Engineer: An arginine near the start of a helix, just past a glycine-rich loop, marks this site on a bacterial acylphosphatase. The binder is an antibody Fv, numbered sequentially along each chain.

Target: MPQLFTITGRVQGVGFRAFTKDVAEEIGIRGWVRNRADGSVEALADGDLDAFEARLRKGPPASRVEGVTRTPSDEPVGDGFAIRR

Starting design: VH: EVQLVESGGGLVQPGGSLRLSCAASGFTLSDAFIHWVRQAPGKGLEWVGWIFPINGVTNYADSVKGRFTISADTSKNTAYLQMNSLRAEDTAVYYCARPMYDDLDPNDFERGFDYWGQGTLVTVSS VL: DIQMTQSPSSLSASVGDRVTITCRASQDIRKVLAWYQQKPGKAPKLLIYSADTLQSGVPSRFSGSGSGTDFTLTISSLQPEDFATYYCQQSYDLPATFGQGTKVEIK

This is the structural model for those sequences.
């Protein structure tokens, strides 16, 4: 089931969206990722969500992830993984 | 037009303090990341630190950690560099700079600094 | 910290020459590499970002290449206005670090 992730901390301006897309393509996650106006990163994901969360909690080198939350989502996922607005 | 204007440079004794300002126009400071970069006379560029004004996240080079503080006042559209315990090796022109920003580019963090201020000179000397 | 090493430290070249400047990162930075031009008394000017993408308004004689640890800035036909110091910069990790610079002299 798709879930909506919210990632907080030093997560924008550090390559987090590119990192997230790379991870998603590596482990077969479908969905999307975007920056939020409050400074967080948001992702919709379907696939191995525990593996996805574990990678998001690490983040790219310049990041410092302070929190990851996820909630169930009814939003359909397409094929692949995209960066969106 | 996007502009960044530094001010507040001058002569200060070792151990002293100085506060630099980076006034932004042509964009909203809270939408951007603001970096400080310095250049000692006749030397190369050295990254000092950055701030993301939306959530106040900062990071600093080891050479200034504990002595310098970056802050922002979004109501004045201005970032600040508070410099304490100044040393002779802090003598430099100080620039503020803004990275390129594009919500639709997954690699906008890779786009470097497209806007720089003119710089302000800080001289730390007895 | 990721160390960036530029080569050469300086060079002299004639108008029309092909000039190549290299930058080596101490660890893999993918393509997170920018090139700047700086003239005396002026702030740096962004030339290339993402290792190989030309900034708007920069002449097409400038090009960049590379990925991982080895990067190159090329000026295909040096012009008098290209007399400057050039810097590479990584921003893959914090602190965002610069190379030591390469001074290009026309002669």
């Amino acid at each position: 089931m798709p879930q909506l992730f919210t990632i907080t901390g030093r997560v924008q301006g550090v390559g987090f969206r590119a990192f997230t897309k790379d991870v998603a393509e590596e482990i077969g996650i479908r969905g999307w990722v975007r920056n939020r106006a409050d400074g967080s990163v948001e992702a919709l994901a379907d696939g191995d969500l525990d593996a996805f969360e574990a990678r998001l909690r690490k983040g790219p080198p310049a990041s410092r992830v302070e929190g990851v939350t996820r909630t169930p989502s009814d939003e359909p996922v397409g094929d692949g993984f995209a960066i969106r607005r | 037009e996007v502009q960044l204007v530094e001010s507040g440079g001058g002569l200060v004794q070792p151990g002293g303090s100085l506060r630099l300002s980076c006034a932004a126009s042509g964009f909203t400071l809270s939408d951007a990341f603001i970096h400080w970069v310095r250049q000692a006379p006749g030397k190369g560029l050295e990254w000092v630190g950055w701030i993301f004004p939306i959530n106040g996240v900062t990071n600093y080079a080891d050479s200034v950690k504990g002595r310098f503080t970056i802050s922002a006042d979004t109501s004045k559209n201005t970032a600040y560099l508070q410099m304490n315990s100044l040393r002779a090796e802090d003598t430099a022109v100080y620039y503020c700079a803004r990275p390129m920003y594009d919500d639709l580019d997954p690699n906008d963090f890779e786009r470097g600094f497209d806007y720089w201020g003119q710089g302000t000179l800080v001289t730390v000397s007895s | 910290d990721i160390q960036m090493t530029q080569s050469p430290s300086s060079l002299s070249a004639s108008v029309g020459d092909r000039v190549t400047i290299t930058c080596r990162a101490s660890q893999d930075i993918r393509k997170v590499l920018a090139w700047y031009q700086q003239k005396p008394g002026k702030a740096p000017k962004l030339l290339i970002y993402s290792a190989d993408t030309l900034q708007s308004g920069v002449p097409s004689r400038f090009s960049g290449s590379g990925s991982g640890t080895d990067f190159t800035l090329t000026i295909s036909s040096l012009q008098p206005e290209d007399f400057a110091t050039y810097y590479c910069q990584q921003s893959y990790d914090l602190p965002a670090t610069f190379g030591q610079g390469t001074k290009v002299e026309i002669k």

How do they meet?

Analyst: Heavy-chain Asp108 in CDR-H3 forms a salt bridge with that arginine, target Arg17. CDR-H2 and CDR-L3 flank target Arg10. All structures and outcomes here are computed predictions about the interface, not measurements.

Engineer: Does heavy-chain I54W outperform the starting design at binding?

Analyst: No, it is predicted to underperform. Ile54 in CDR-H2 rests against target Asp38, while the mutant cannot be placed reliably. Tryptophan may be too bulky beside that loop.

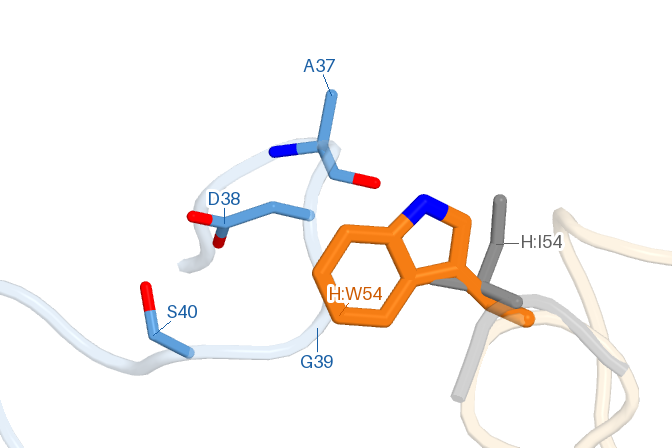
Heavy-chain I54W laid onto the earlier pose near target Asp38 and Gly39, with the old side chain gray, the new orange and the target blue. Each close-up shows one of several predicted models, with close polar atoms joined by dashes; a bond that most other predictions lack is treated as absent in the text.

Engineer: Does heavy-chain P106I reduce affinity?

Analyst: Yes, predicted affinity falls. Pro106 only grazes target Ala18 and Ile83, yet isoleucine leaves the pose uncertain. Proline's ring may help hold CDR-H3 in shape.

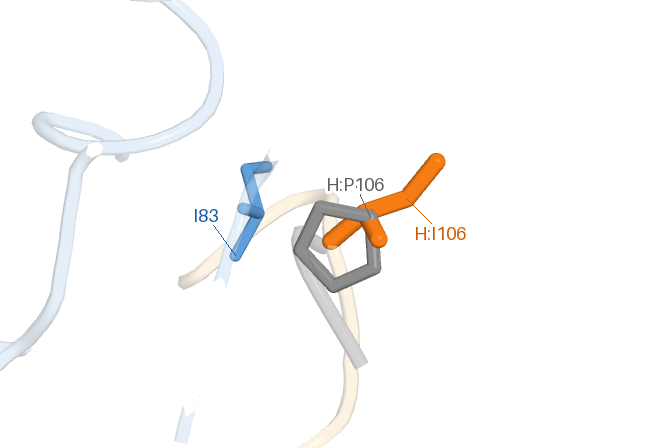
Heavy-chain P106I near target Ile83.

Engineer: What would you anticipate from heavy-chain N55S with light-chain D93F?

Analyst: A large decline in predicted binding. Asn55 hydrogen-bonds to the backbone of target Gly9, and Asp93 lies against target Pro61. The mutant has no dependable pose, and either edit could be responsible.

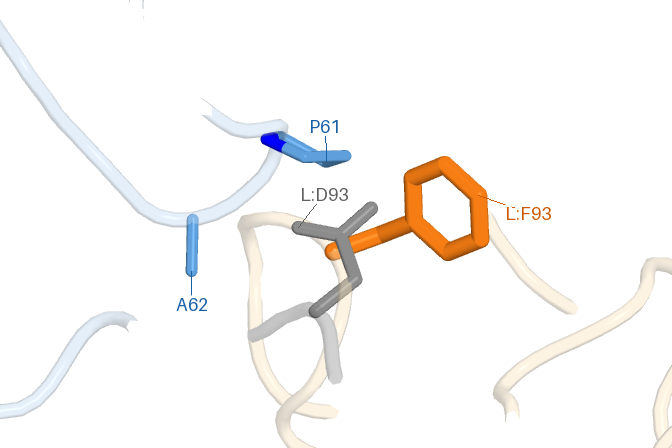
Light-chain D93F beside target Pro61 and Ala62.

Engineer: Does heavy-chain N59S with light-chain L94F outperform the running best?

Analyst: Yes, it is predicted to, and both edits carry forward. Phe94 keeps leucine's contacts with target Arg10 and Ala62 and also reaches Val14. Ser59 brushes target Arg10, where asparagine had no steady contact. The larger ring plausibly fills a hydrophobic patch, though the credit cannot be divided.

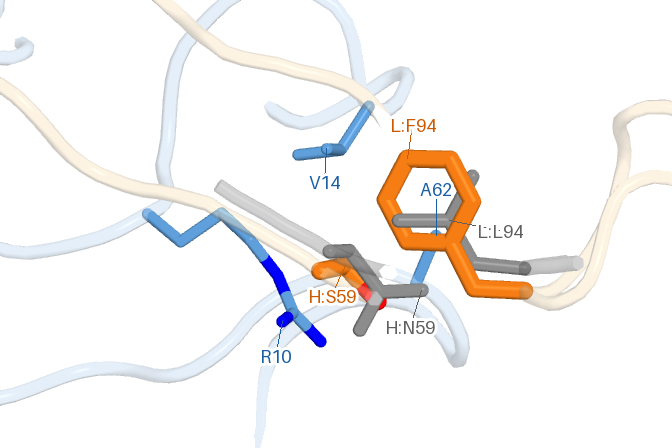
Light-chain L94F and heavy-chain N59S with target Arg10, Val14 and Ala62.

Engineer: Does heavy-chain N55D/F109D reduce affinity?

Analyst: Yes, sharply in the prediction, with no reliable pose. Asn55 sits close to target Asp38, and Phe109 covers target Val14 and Gly15. Repulsion at the first position or a buried charge at the second could be costly.

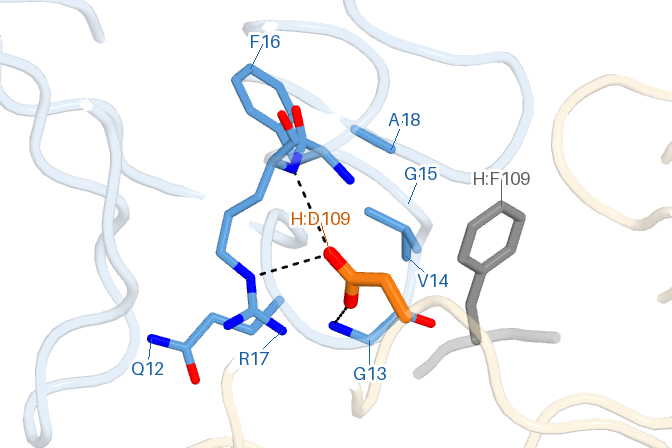
Heavy-chain F109D at the target stretch from Gln12 to Ala18.

Engineer: What would you expect from heavy-chain L104T/D108Y?

Analyst: A large predicted decline, again without a trustworthy pose. Leu104 leans on target Arg85, and Asp108 pairs with target Arg17. Tyrosine cannot make that salt bridge, a likely cost, although the smaller threonine may contribute.

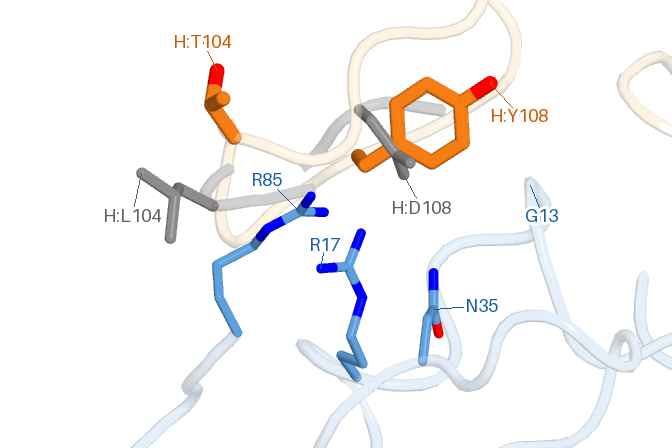
Heavy-chain D108Y and L104T near target Arg17 and Arg85.

Engineer: Does heavy-chain Y101G with light-chain F94L beat the running best?

Analyst: No, its modelled binding is weaker. Glycine gives up tyrosine's faint touch on target Asn35, and the restored leucine keeps target Ala62 but loses Arg10 and Val14. Heavy-chain Pro106 loses contacts too. That fits a useful role for Phe94 without isolating it.

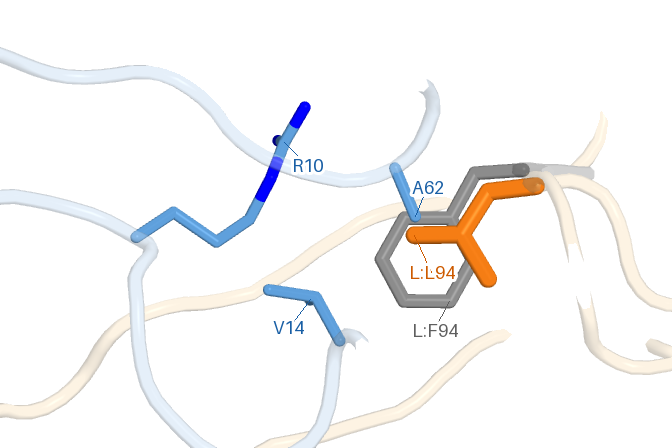
Light-chain F94L with target Arg10, Val14 and Ala62.

Engineer: Does heavy-chain F109T lower affinity?

Analyst: Yes, the prediction is lower. Phenylalanine lies against target Val14 and Gly15, whereas threonine only skims that loop. Light-chain Phe94 loses target Val14, and heavy-chain Pro106 loses target Ala18 and Ile83. New contacts elsewhere apparently fail to compensate.

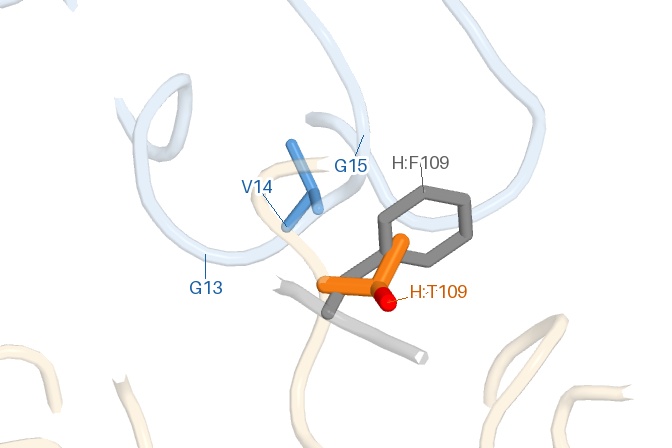
Heavy-chain F109T beside target Gly13, Val14 and Gly15.

Engineer: What do you anticipate for heavy-chain N55Q/P106N?

Analyst: A steep decline in computed binding. Asn55 lightly touches target Gly9, Asp38 and Gly39, and Pro106 now sits against target Ala18 and Ile83. The mutant's placement is uncertain. Losing proline may again loosen the loop, but glutamine's share is unknown.

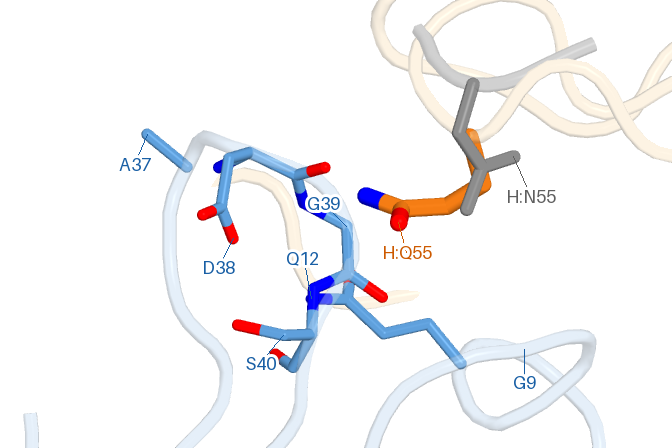
Heavy-chain N55Q laid onto the earlier pose near target Gly9, Asp38 and Gly39.

Engineer: Does heavy-chain V57E with light-chain A96F outperform the running best?

Analyst: Yes, it is predicted to bind better, and both edits stay. Glu57 keeps valine's contact with target Arg10, adds Gly9 and forms a salt bridge with Arg64, despite the like charge of nearby Glu66. Heavy-chain Tyr101 gains hydrogen bonds to target Gly13 and Arg17, while heavy-chain Asp105 and Pro106 lose contacts. The salt bridge is a plausible cause. Neither residue at light-chain 96 steadily touches the target, but an indirect effect is possible.

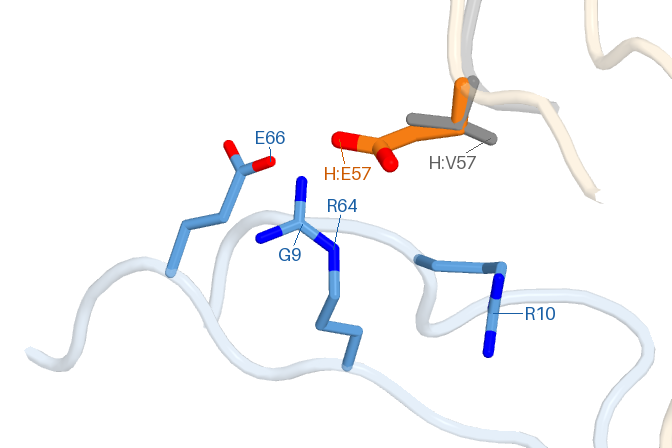
Heavy-chain V57E among target Gly9, Arg10, Arg64 and Glu66.

Engineer: Does heavy-chain P106L with light-chain D93L reduce affinity?

Analyst: Yes, predicted affinity drops greatly. Leu106 presses on target Ile83 more firmly than proline, and Leu93 adds target Ala62 to Pro61. However, heavy-chain Tyr101 loses its new hydrogen bonds. The extra hydrophobic contact may come at the expense of loop geometry.

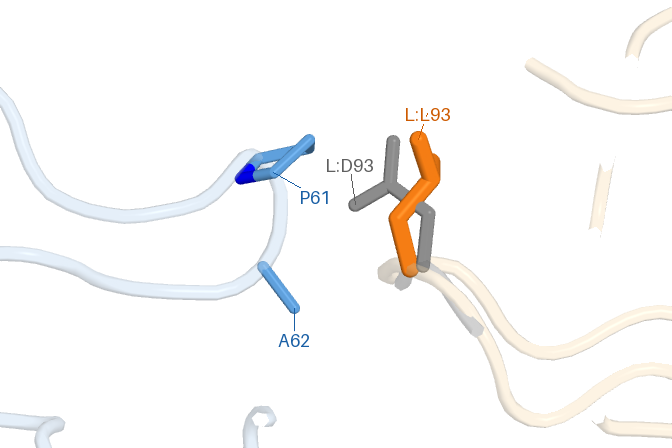
Light-chain D93L beside target Pro61 and Ala62.

Engineer: What would you expect from heavy-chain F109N?

Analyst: A predicted improvement, which carries forward. Asparagine keeps target Val14 and releases Gly15. Heavy-chain Asp103 gains a salt bridge with target Arg85, and heavy-chain Asp105 regains its backbone hydrogen bond to target Arg17, though heavy-chain Tyr101 loses target Gly13. CDR-H3 seems to settle differently. Threonine did worse in an earlier background, so being small and polar is not the whole explanation.

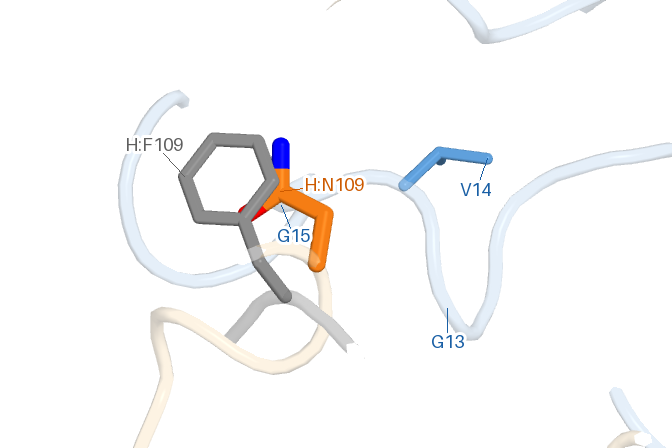
Heavy-chain F109N beside target Gly13, Val14 and Gly15.

Engineer: Does heavy-chain S59N/D105K outperform the running best?

Analyst: No, it falls far short in the prediction. Position 59 still brushes target Arg10, and Lys105 keeps the backbone bond to target Arg17, but heavy-chain Asp103 loses its salt bridge with target Arg85. A positive charge may suit this arginine-rich surface poorly, though neither edit is isolated.

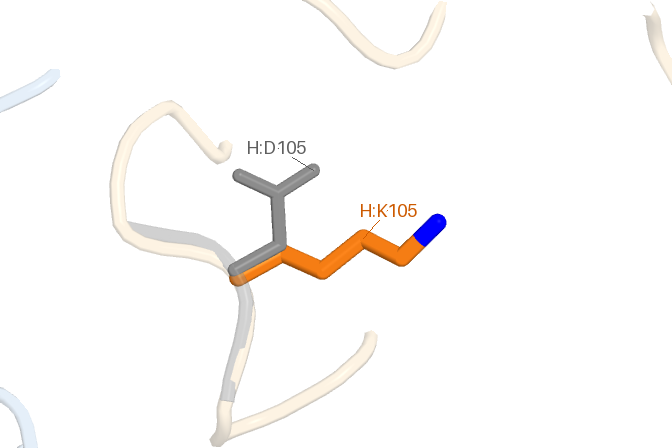
Heavy-chain D105K, with no target residue close enough to be drawn.

Engineer: Does heavy-chain D105E reduce affinity?

Analyst: Yes, it is predicted to. The charge and the backbone bond to target Arg17 remain, but heavy-chain Tyr101 loses its hydrogen bond to target Asn35, and heavy-chain Pro106 comes off target Arg17. Aspartate's shorter side chain may better support the loop.

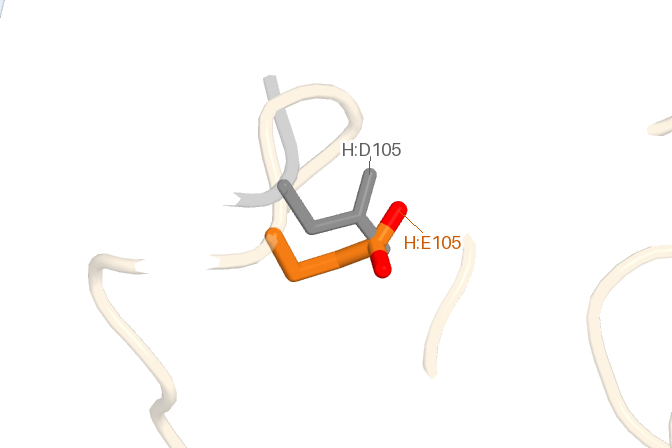
Heavy-chain D105E, with no target residue near enough to be shown.

Engineer: What would you anticipate from heavy-chain N55L?

Analyst: Essentially no change in predicted binding, so Asn55 stays. Leucine trades the hydrogen bond to target Gly9 for contact with Gly39. That bond appears replaceable, so its loss alone may not explain the earlier declines involving this position.

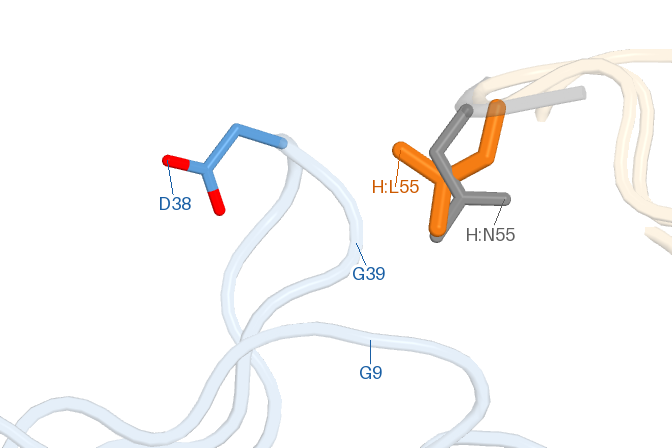
Heavy-chain N55L near target Gly9, Asp38 and Gly39.

Engineer: Does heavy-chain F33I/T58D outperform the running best?

Analyst: No, they are predicted to perform alike, and neither edit is kept. Ile33 in CDR-H1 only grazes target Gln12 and Gly13, which phenylalanine covers. Asp58 makes a backbone hydrogen bond to target Arg10, which threonine merely brushes. Loss and gain may cancel.

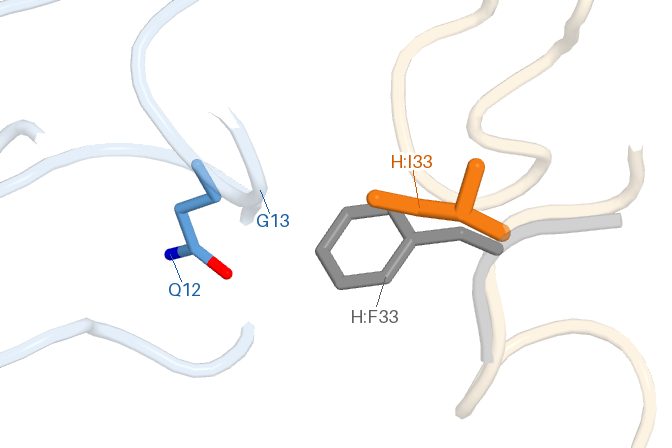
Heavy-chain F33I beside target Gln12 and Gly13.

Engineer: Which design is best overall?

Analyst: The one with heavy-chain V57E/N59S/F109N and light-chain L94F/A96F. It is predicted to bind far better than the start, with a confidently modelled interface.

Final design: VH: EVQLVESGGGLVQPGGSLRLSCAASGFTLSDAFIHWVRQAPGKGLEWVGWIFPINGETSYADSVKGRFTISADTSKNTAYLQMNSLRAEDTAVYYCARPMYDDLDPNDNERGFDYWGQGTLVTVSS VL: DIQMTQSPSSLSASVGDRVTITCRASQDIRKVLAWYQQKPGKAPKLLIYSADTLQSGVPSRFSGSGSGTDFTLTISSLQPEDFATYYCQQSYDFPFTFGQGTKVEIK

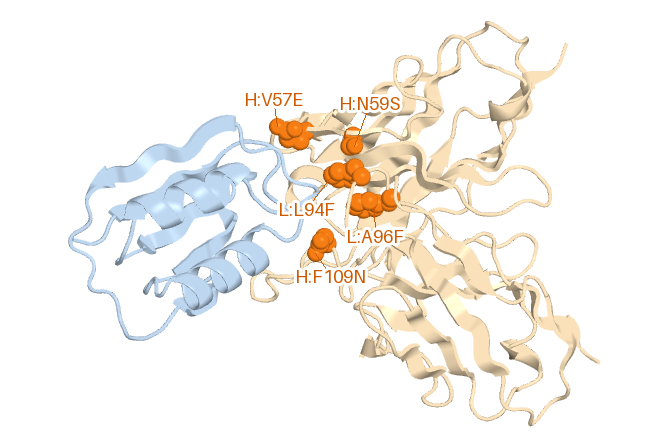
The final complex, with the target pale blue, the binder pale orange and side chains that differ from the start as orange spheres.

Engineer: What does this target want from a binder?

Analyst: The predictions favor acidic side chains facing its arginines: heavy-chain Asp108 for target Arg17, Asp103 for Arg85 and Glu57 for Arg64. In the final model, Asp108 also hydrogen-bonds to the target backbone from Gly13 to Gly15. They favor aromatic cover nearby, with light-chain Phe94 across target Arg10, Val14 and Ala62, heavy-chain Trp50 against target Arg10, and heavy-chain Phe52 against target Gln12. In CDR-H3 they prefer Asp105, Pro106 and Asn109, probably for the loop shape these allow.

They disfavor tryptophan at heavy-chain 54, glutamate at 105, threonine at 109 and replacing Pro106. Mutants that remove heavy-chain Asp108 or put a hydrophobic residue at light-chain 93 also fare poorly, though each carries another edit, so those warnings are less certain.